# Fitting a minibinder to a radical SAM protein

How does a small protein grip a surface that mixes oily side chains, charged groups and exposed backbone? It must displace water while finding partners for the polar atoms it buries. Here the target is a bacterial radical SAM protein, and the binder has 67 residues. All structures and binding effects are computed, and none has been tested experimentally.

Target sequence: MFRQYPLTLQIEPTRRCNLKCKICMRRNLSDSDSTLSLDDFKEILKCGSFQYVGLHGWGEPLLNPHLFEMITYAESQGIYTNLTTNGTMIENNIDGVFSSGLREIAFGVYDKELFLSVLPHIGNLVDQRDRQGLKLPKIYMDITIFKGSVDHIPELLDLAAELRVDAVILHRLFNVYKVSRSAEYISMKAEKSLVAEAISQAKKKSLNLYLPQRHSLPCKVVKHCIFITAEGKATPCCFLPESYLGDAVKDGVQEIMVSKRYADFVKTMGKHPICSKCRW

Starting binder: RKRTIRLRDKDGEVAARVIEDDDKPFALFEINSKLADAFPLDILQQAYKRIIEGDVDKDEEDIDLSN

The predicted pose of the binder on its target:
Amino acid sequence: MFRQYPLTLQIEPTRRCNLKCKICMRRNLSDSDSTLSLDDFKEILKCGSFQYVGLHGWGEPLLNPHLFEMITYAESQGIYTNLTTNGTMIENNIDGVFSSGLREIAFGVYDKELFLSVLPHIGNLVDQRDRQGLKLPKIYMDITIFKGSVDHIPELLDLAAELRVDAVILHRLFNVYKVSRSAEYISMKAEKSLVAEAISQAKKKSLNLYLPQRHSLPCKVVKHCIFITAEGKATPCCFLPESYLGDAVKDGVQEIMVSKRYADFVKTMGKHPICSKCRW
Amino acid sequence: RKRTIRLRDKDGEVAARVIEDDDKPFALFEINSKLADAFPLDILQQAYKRIIEGDVDKDEEDIDLSN
């Protein structure tokens, strides 16, 4: 059924977070405190052939004290790394960002006041990279499309260009669990209008974009990505962090991906109560 | 599985790319900052529309911007 695609792992370095963002489902999860050890991280990576690892989940990765050692280890194994952060702790971690081998860092922009406080830090990171003549990491702004953000996105694109980020990611909201009333979807018509305007601005400002694609089931993420929680549990998707597929440390991701439990999930995904409502 | 539309200027240089991969959740727009003025906006927007609607026959397509 599944074959030897190069895999992308998403590995949650910690479930701990220093924020309580309104659109984040973290507070509705049973685990709020787990942190993945460096030894467990290394063990997970030894059990397969992986092309990429994303070091993010429902916590703030910079709260894991071994984060940059994890990145350096993965890169030493030929596994390309990316990181998504809320950005509030970046100023104290600039050296680790530039020395760890990290290839991509994305700043999640969910809340206007947080966004305003983090923007100078994003700009500073770009400036320091460029002053040092460094090519990496690529630096992104990652913006969730929802009713609370749609009116601000044009301004955010202008700011991204002024700060010289390498790209902006515009992605759809996931709120199937309905964690907040303020996390409201926009219509597909409104999304089309937003995307058309974003492309216009990107041309004017020479800004690279990552834009949403057509949603389909079985979804593209599950075919090629496994999410591993901070407890070392493999799951089919970061939006299903409690849908256990196996122990990534003890069983290994390669064994989990050929398991009956994994195959059954993919086969029945179209009728899954969460996936059937997901727009991502 | 991967579809790329490239916009090439009169000298054959790639001014922009729209990249869609069936296995990824995003379409990527890459704009060459030195050649951003070399193409009309509507051609770029049409390339996006064609990709998200599945209206691309070939894995790679070049659009010559000879204007």
């Amino acid at each position: 059924m599944f074959r030897q695609y190069p895999l992308t792992l998403q590995i949650e370095p910690t479930r701990r977070c220093n924020l309580k963002c309104k659109i984040c489902m973290r507070r509705n999860l049973s685990d709020s405190d787990s942190t993945l050890s460096l030894d467990d991280f290394k063990e997970i990576l030894k059990c397969g052939s992986f092309q990429y690892v994303g070091l993010h989940g429902w916590g703030e990765p910079l709260l894991n004290p071994h984060l940059f050692e994890m990145i350096t280890y993965a890169e030493s194994q030929g596994i390309y790394t990316n990181l998504t952060t809320n950005g509030t702790m970046i100023e104290n971690n600039i050296d680790g960002v530039f020395s760890s081998g990290l290839r991509e860092i994305a700043f999640g922009v969910y809340d206007k006041e947080l966004f305003l406080s983090v923007l100078p830090h994003i700009g500073n990171l770009v400036d320091q990279r460029d002053r040092q003549g460094l090519k990496l990491p690529k630096i992104y702004m990652d913006i969730t499309i929802f009713k609370g953000s749609v009116d601000h996105i044009p301004e955010l694109l202008d700011l991204a260009a002024e700060l010289r980020v390498d790209a902006v990611i515009l992605h759809r909201l996931f709120n199937v669990y309905k964690v907040s009333r303020s996390a409201e979807y926009i219509s597909m018509k409104a999304e089309k209008s937003l995307v058309a305007e974003a492309i216009s601005q990107a041309k004017k400002k020479s800004l690279n974009l990552y834009l949403p694609q057509r949603h389909s089931l079985p979804c593209k993420v599950v075919k090629h990505c496994i999410f591993i929680t901070a407890e070392g549990k493999a799951t089919p998707c970061c939006f299903l962090p409690e849908s256990y597929l196996g122990d990534a440390v003890k069983d290994g991701v390669q064994e989990i991906m050929v398991s009956k439990r994994y195959a059954d999930f993919v086969k029945t995904m179209g009728k899954h109560p969460i996936c059937s409502k997901c727009r991502w | 599985r991967k579809r790329t539309i490239r916009l090439r200027d009169k000298d054959g240089e790639v001014a922009a790319r729209v990249i869609e991969d069936d296995d990824k959740p995003f379409a990527l727009f890459e704009i060459n900052s030195k050649l951003a003025d070399a193409f009309p906006l509507d051609i770029l927007q049409q390339a996006y529309k064609r990709i998200i609607e599945g209206d691309v026959d070939k894995d790679e397509e070049d659009i010559d911007l000879s204007n």

Each mutant makes substitutions in the best binder so far, the incumbent, and is compared with it.

## The binder's loops, helix and third strand

Q: Can you tell me if F39->Q compromises binding?

A: Yes, predicted binding is compromised. This loop position trades an aromatic ring for a polar amide. Neither the start nor the mutant docks reliably, so contacts cannot explain the result.

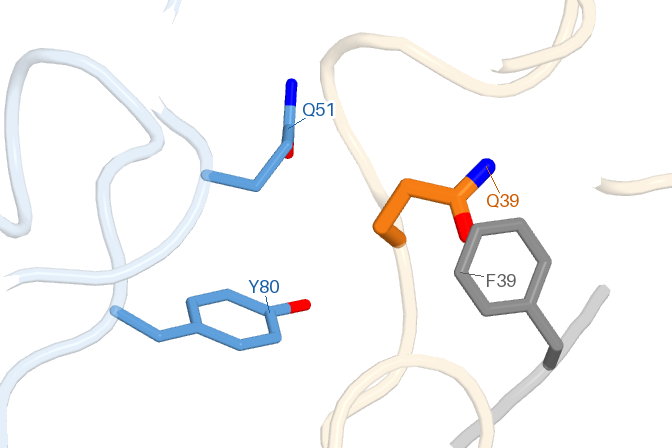
F39->Q near target Q51 and Y80, with the old binder laid onto the new pose (old side chain gray, new orange, target residues blue). Dashes in these pictures mark polar contacts in a single prediction; a bond that most other predictions lack is treated as absent in the text.

Q: Any binding penalty from L41->P?

A: Yes, a predicted penalty. Proline lacks a backbone NH and may disturb the binder's helix, though the docking remains too uncertain to interpret.

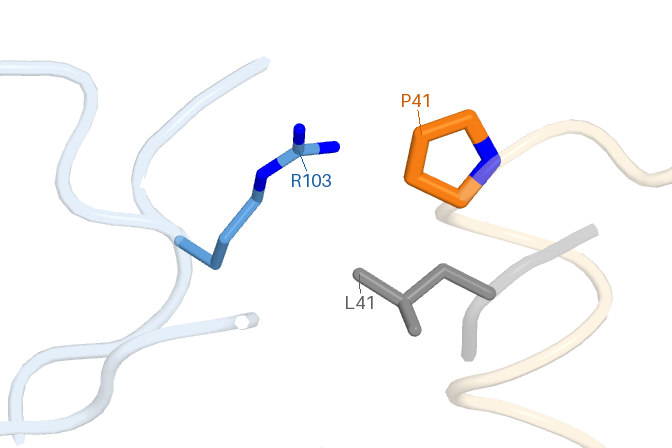
L41->P near target R103, with the old binder laid onto the new pose.

Q: Does L41->W favour binding or disfavour it?

A: It disfavours modelled binding. Tryptophan keeps this helix position hydrophobic but is much bulkier. Shape may matter, although there are no trustworthy contacts to check.

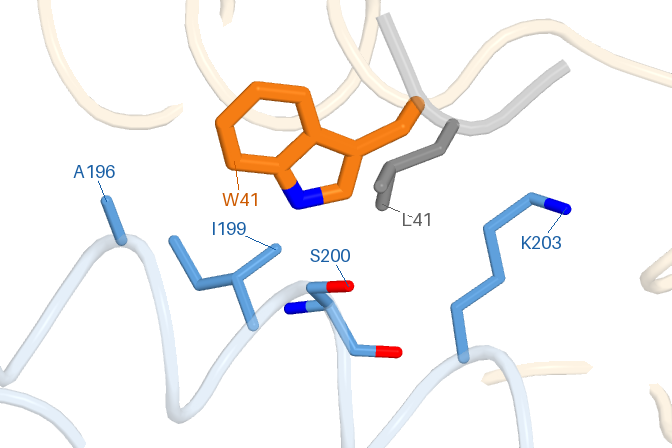
L41->W beside target A196, I199, S200 and K203.

Q: In which direction do D23->P and G54->R push binding?

A: Downward, in the prediction. Both substitutions restrict loop backbones and make the binder's net charge more positive. Its placement stays uncertain, and neither can be blamed alone.

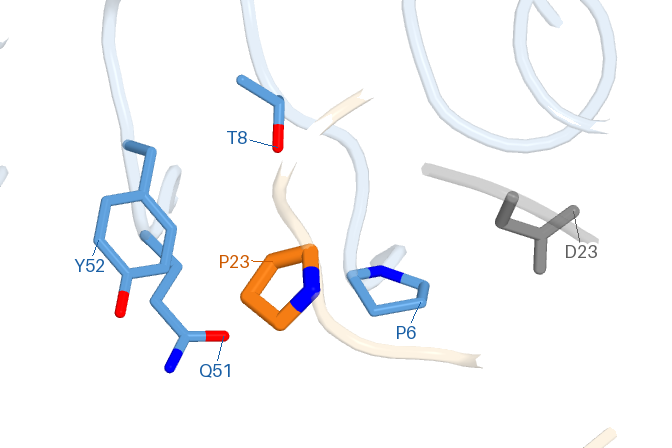
D23->P near target P6, T8, Q51 and Y52, with the old binder laid onto the new pose.

Q: Is E30->H harmful or helpful?

A: Harmful to predicted binding, apparently. Histidine replaces a negative charge on the third strand, but without a settled binding mode the cause is unclear. The start remains the incumbent.

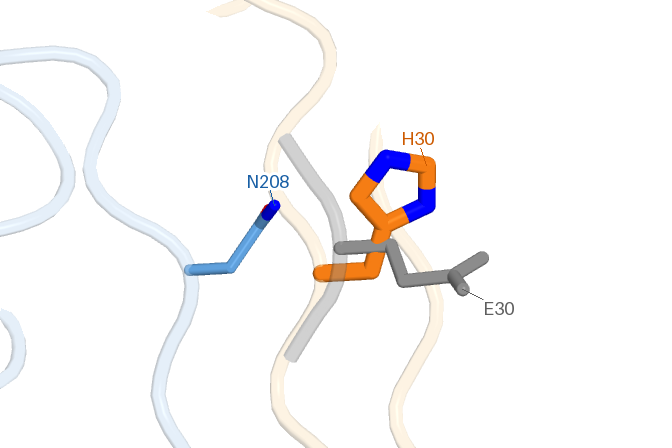
E30->H beside target N208.

Q: Can you tell me if K24->F and F39->I compromise binding?

A: They don't; they greatly strengthen predicted binding, and this mutant becomes the incumbent. The binder now docks in a defined position. Its F24 lies against target Y210 and H224 and makes a backbone hydrogen bond to Q213, while the backbone of its I39 bonds to target K203. A phenyl ring plausibly suits those two aromatic neighbours better than lysine does, but the two loop substitutions come together and share the credit.

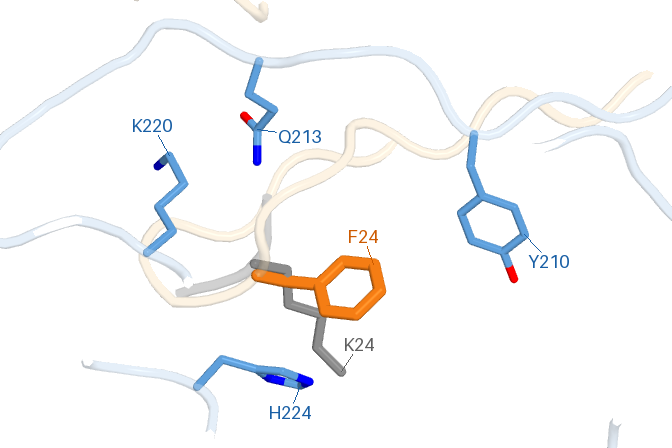
K24->F among target Y210, Q213, K220 and H224.

## The strand pairing and its flanks

Q: Any binding penalty from F29->Y with L41->N?

A: Yes, a large predicted penalty. On the binder's third strand, Y29 keeps the backbone pairing with target L209 but loses phenylalanine's contacts with A202 and L211. In the helix, leucine touches target I199, S200 and K203, whereas asparagine retains only S200. Both substitutions add polarity against largely nonpolar atoms, which may explain the cost.

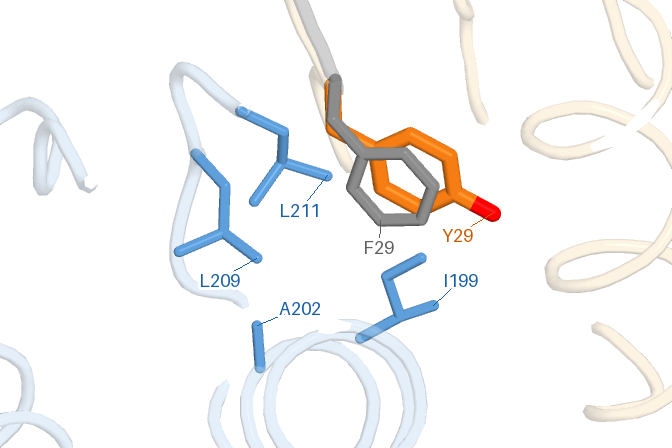
F29->Y beside target I199, A202, L209 and L211.

Q: Do D21->E and S33->L favour binding or disfavour it?

A: They strongly disfavour computed binding. E21, on the second strand, preserves a backbone hydrogen bond to target Q213, and the loop's L33 rests on target S206, which serine only grazes. Elsewhere the binder gains hydrogen bonds to Q213 and loses one to target H224. These modest changes do not explain so large a drop.

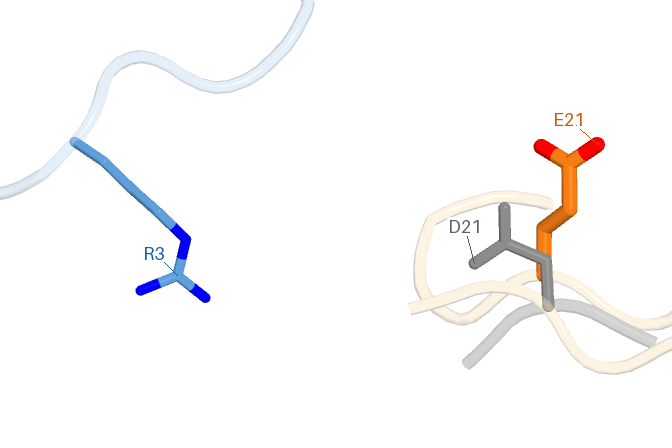
D21->E near target R3.

Q: In which direction does I52->L push binding?

A: Upward, in the model, and L52 is carried forward. At this helix position, isoleucine makes a backbone hydrogen bond to target R214; leucine instead nestles against Q213 and R214. Binder P25 also gains contact with target W280, although F29 loses its packing against target L209. Moving the side chain's branch away from the backbone probably suits both the helix and this surface.

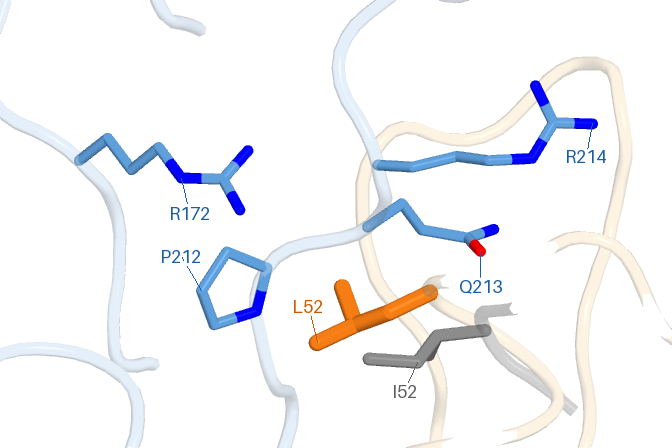
I52->L beside target R172, P212, Q213 and R214.

Q: Is I31->Y with Y48->F harmful or helpful?

A: Very harmful, by the prediction. On the third strand, Y31 adds target K203 and L207 to isoleucine's contact with S206. In the helix, F48 keeps tyrosine's packing but loses its hydrogen bond to the backbone of target P212. Binder P25 and L52 also stop packing against target W280 and R214, respectively. The larger residue at 31 may shift the fit, though its effect is not isolated.

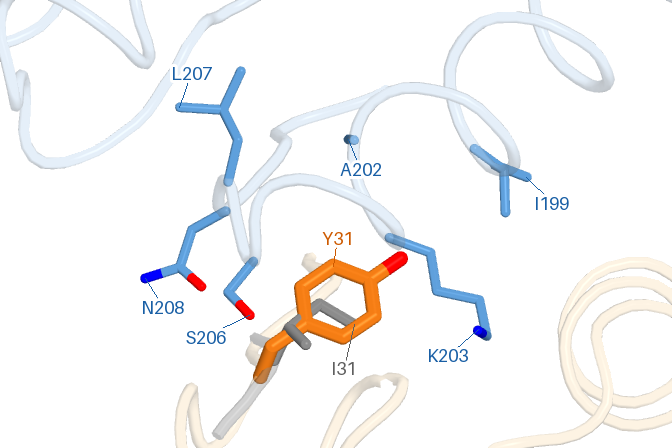
I31->Y beside target K203, S206, L207 and N208.

## The patch around target I169 and Y210

Q: Can you tell me if F26->S and F29->M compromise binding?

A: Yes, modelled binding is compromised. The binder's loop residue F26 touches target I169, H171, Y210, L211 and W280, while serine reaches only Y210. M29 preserves the strand pairing and the contacts with target I199 and L211. Losing the ring at 26 therefore looks the likelier cause, but the paired change cannot prove it.

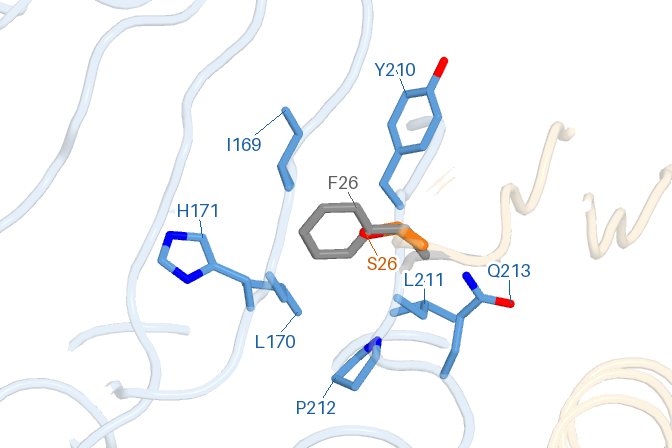
F26->S beside target I169, H171, Y210 and L211.

Q: Any binding penalty from F26->Y?

A: Yes, a large one is predicted. Tyrosine keeps most of the ring's contacts and makes a backbone hydrogen bond to target Q213, yet both it and binder P25 lose target W280. Binder E30 also leaves target N208. The only addition is a hydroxyl, suggesting that this patch lacks room or a bonding partner for it. F26 stays.

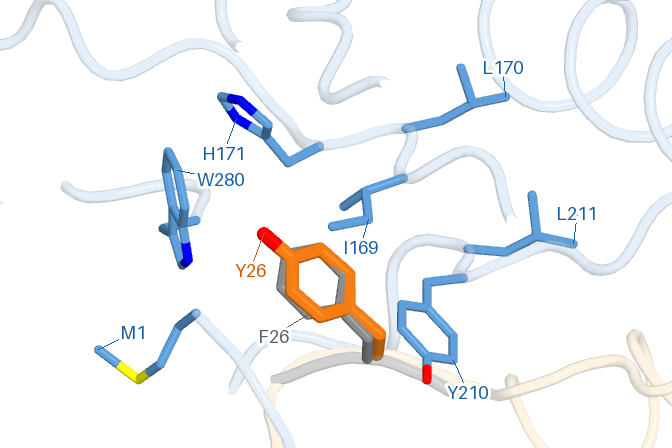
F26->Y among target I169, H171, Y210, L211 and W280.

## The target helix around I199 and K203

Q: Do Y48->V and I51->L favour binding or disfavour it?

A: They favour predicted binding, and both helix substitutions join the incumbent. V48 touches only target I199, giving up V195, L211 and the hydrogen bond to P212. Binder I51 just brushes target Q213 and R214, and L51 has no consistent partner. Meanwhile, binder F29 gains packing against target A202 and L209, and binder I31 against target K203, though some contacts, including D22's salt bridge to target K220, disappear. A smaller residue at 48 may let the strand settle, or leucine may stabilise the helix.

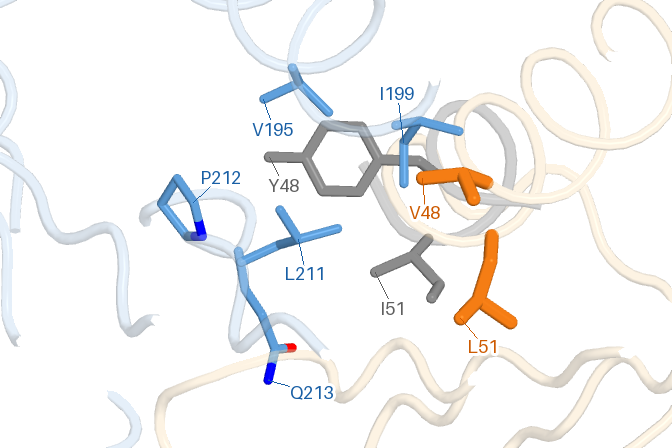
Y48->V and I51->L near target V195, I199, L211, P212 and Q213.

Q: In which direction do D22->S and L44->F push binding?

A: Sharply downward, as computed. In the loop, S22 loses aspartate's backbone hydrogen bond to target H224 and only skims K220 and K223. In the helix, F44 meets target I199 and K203 just as leucine does, but binder E53 loses its salt bridge to target K192. Removing an acid near lysines or crowding the helix could each contribute.

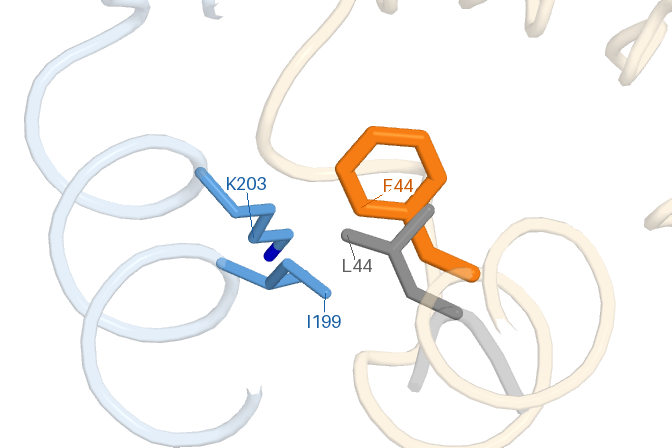
L44->F beside target I199 and K203.

Q: Is D37->F with Q45->F harmful or helpful?

A: Very harmful to predicted binding. In the incumbent, loop residue D37 lightly meets target K203, while helix residue Q45 lies on target I199 and hydrogen-bonds to the backbone of A196. The mutant no longer docks reliably. Phenylalanine cannot supply glutamine's hydrogen bond, which is one possible cause, alongside added bulk and lost charge.

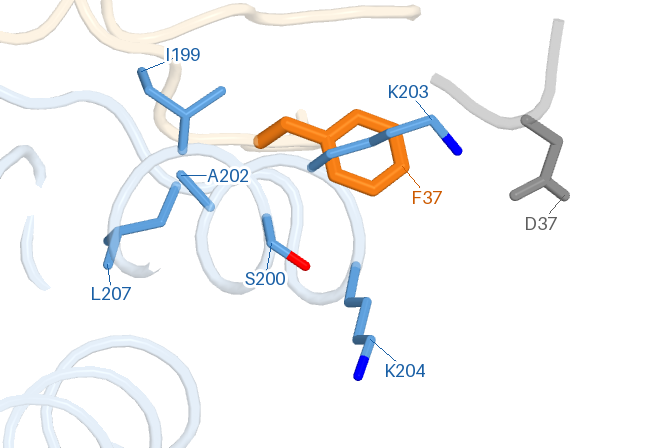
D37->F near target K203, K204 and L207, with the mutant laid onto the incumbent's pose.

Q: Can you tell me if F29->L compromises binding?

A: No, predicted binding is about the same, and the incumbent keeps F29. Leucine loses target A202 but retains I199, L209 and the backbone pairing. Elsewhere, binder D23 swaps its contacts with target H224 for a salt bridge to K223. This strand position seems not to require an aromatic ring.

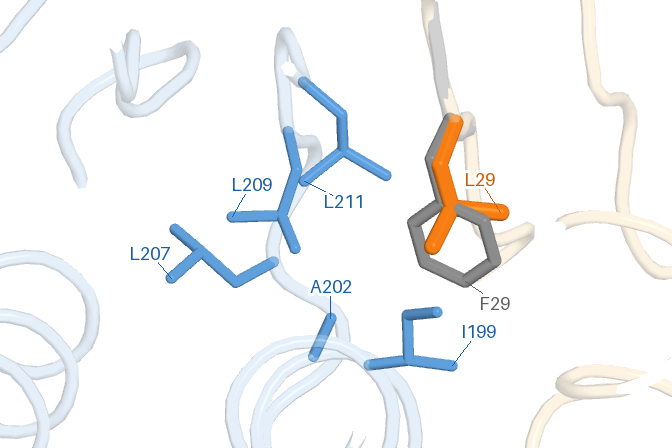
F29->L beside target I199, A202, L207, L209 and L211.

## The whole interface

The best design carries K24->F, F39->I, Y48->V, I51->L and I52->L. It has a confidently modelled interface and is predicted to bind far better than the start.

Final binder: RKRTIRLRDKDGEVAARVIEDDDFPFALFEINSKLADAIPLDILQQAVKRLLEGDVDKDEEDIDLSN

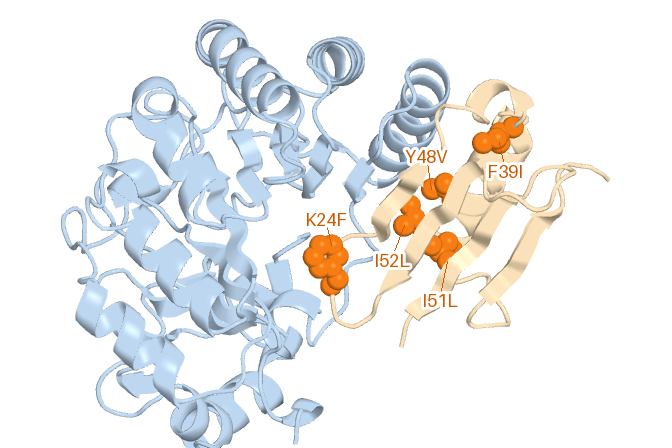
The final complex, with the target pale blue, the binder pale orange and side chains that differ from the start as orange spheres.

The predictions favour a binder strand whose A27 and F29 pair with the backbone of target L211 and L209, flanked by hydrophobic side chains. Binder position 26 does best with phenylalanine, and a ring at 24 appears to suit target Y210. Position 29 accepts phenylalanine or leucine. Against target I199 to K203, the favoured binder combination is aliphatic I31, L41, L44 and V48, with hydrogen bonds from Q45 and the backbone of I39. Leucine is preferred to isoleucine at 52, and binder E20 and E53 pair with target K220 and K192.

The clearest thing to avoid is tyrosine at 26. The models also disfavour proline or tryptophan at 41, glutamine at 39 and histidine at 30, while paired substitutions caution against new aromatic rings at 31, 37, 44 and 45. Overall, they favour hydrophobic side chains that fit closely over ones that simply add bulk.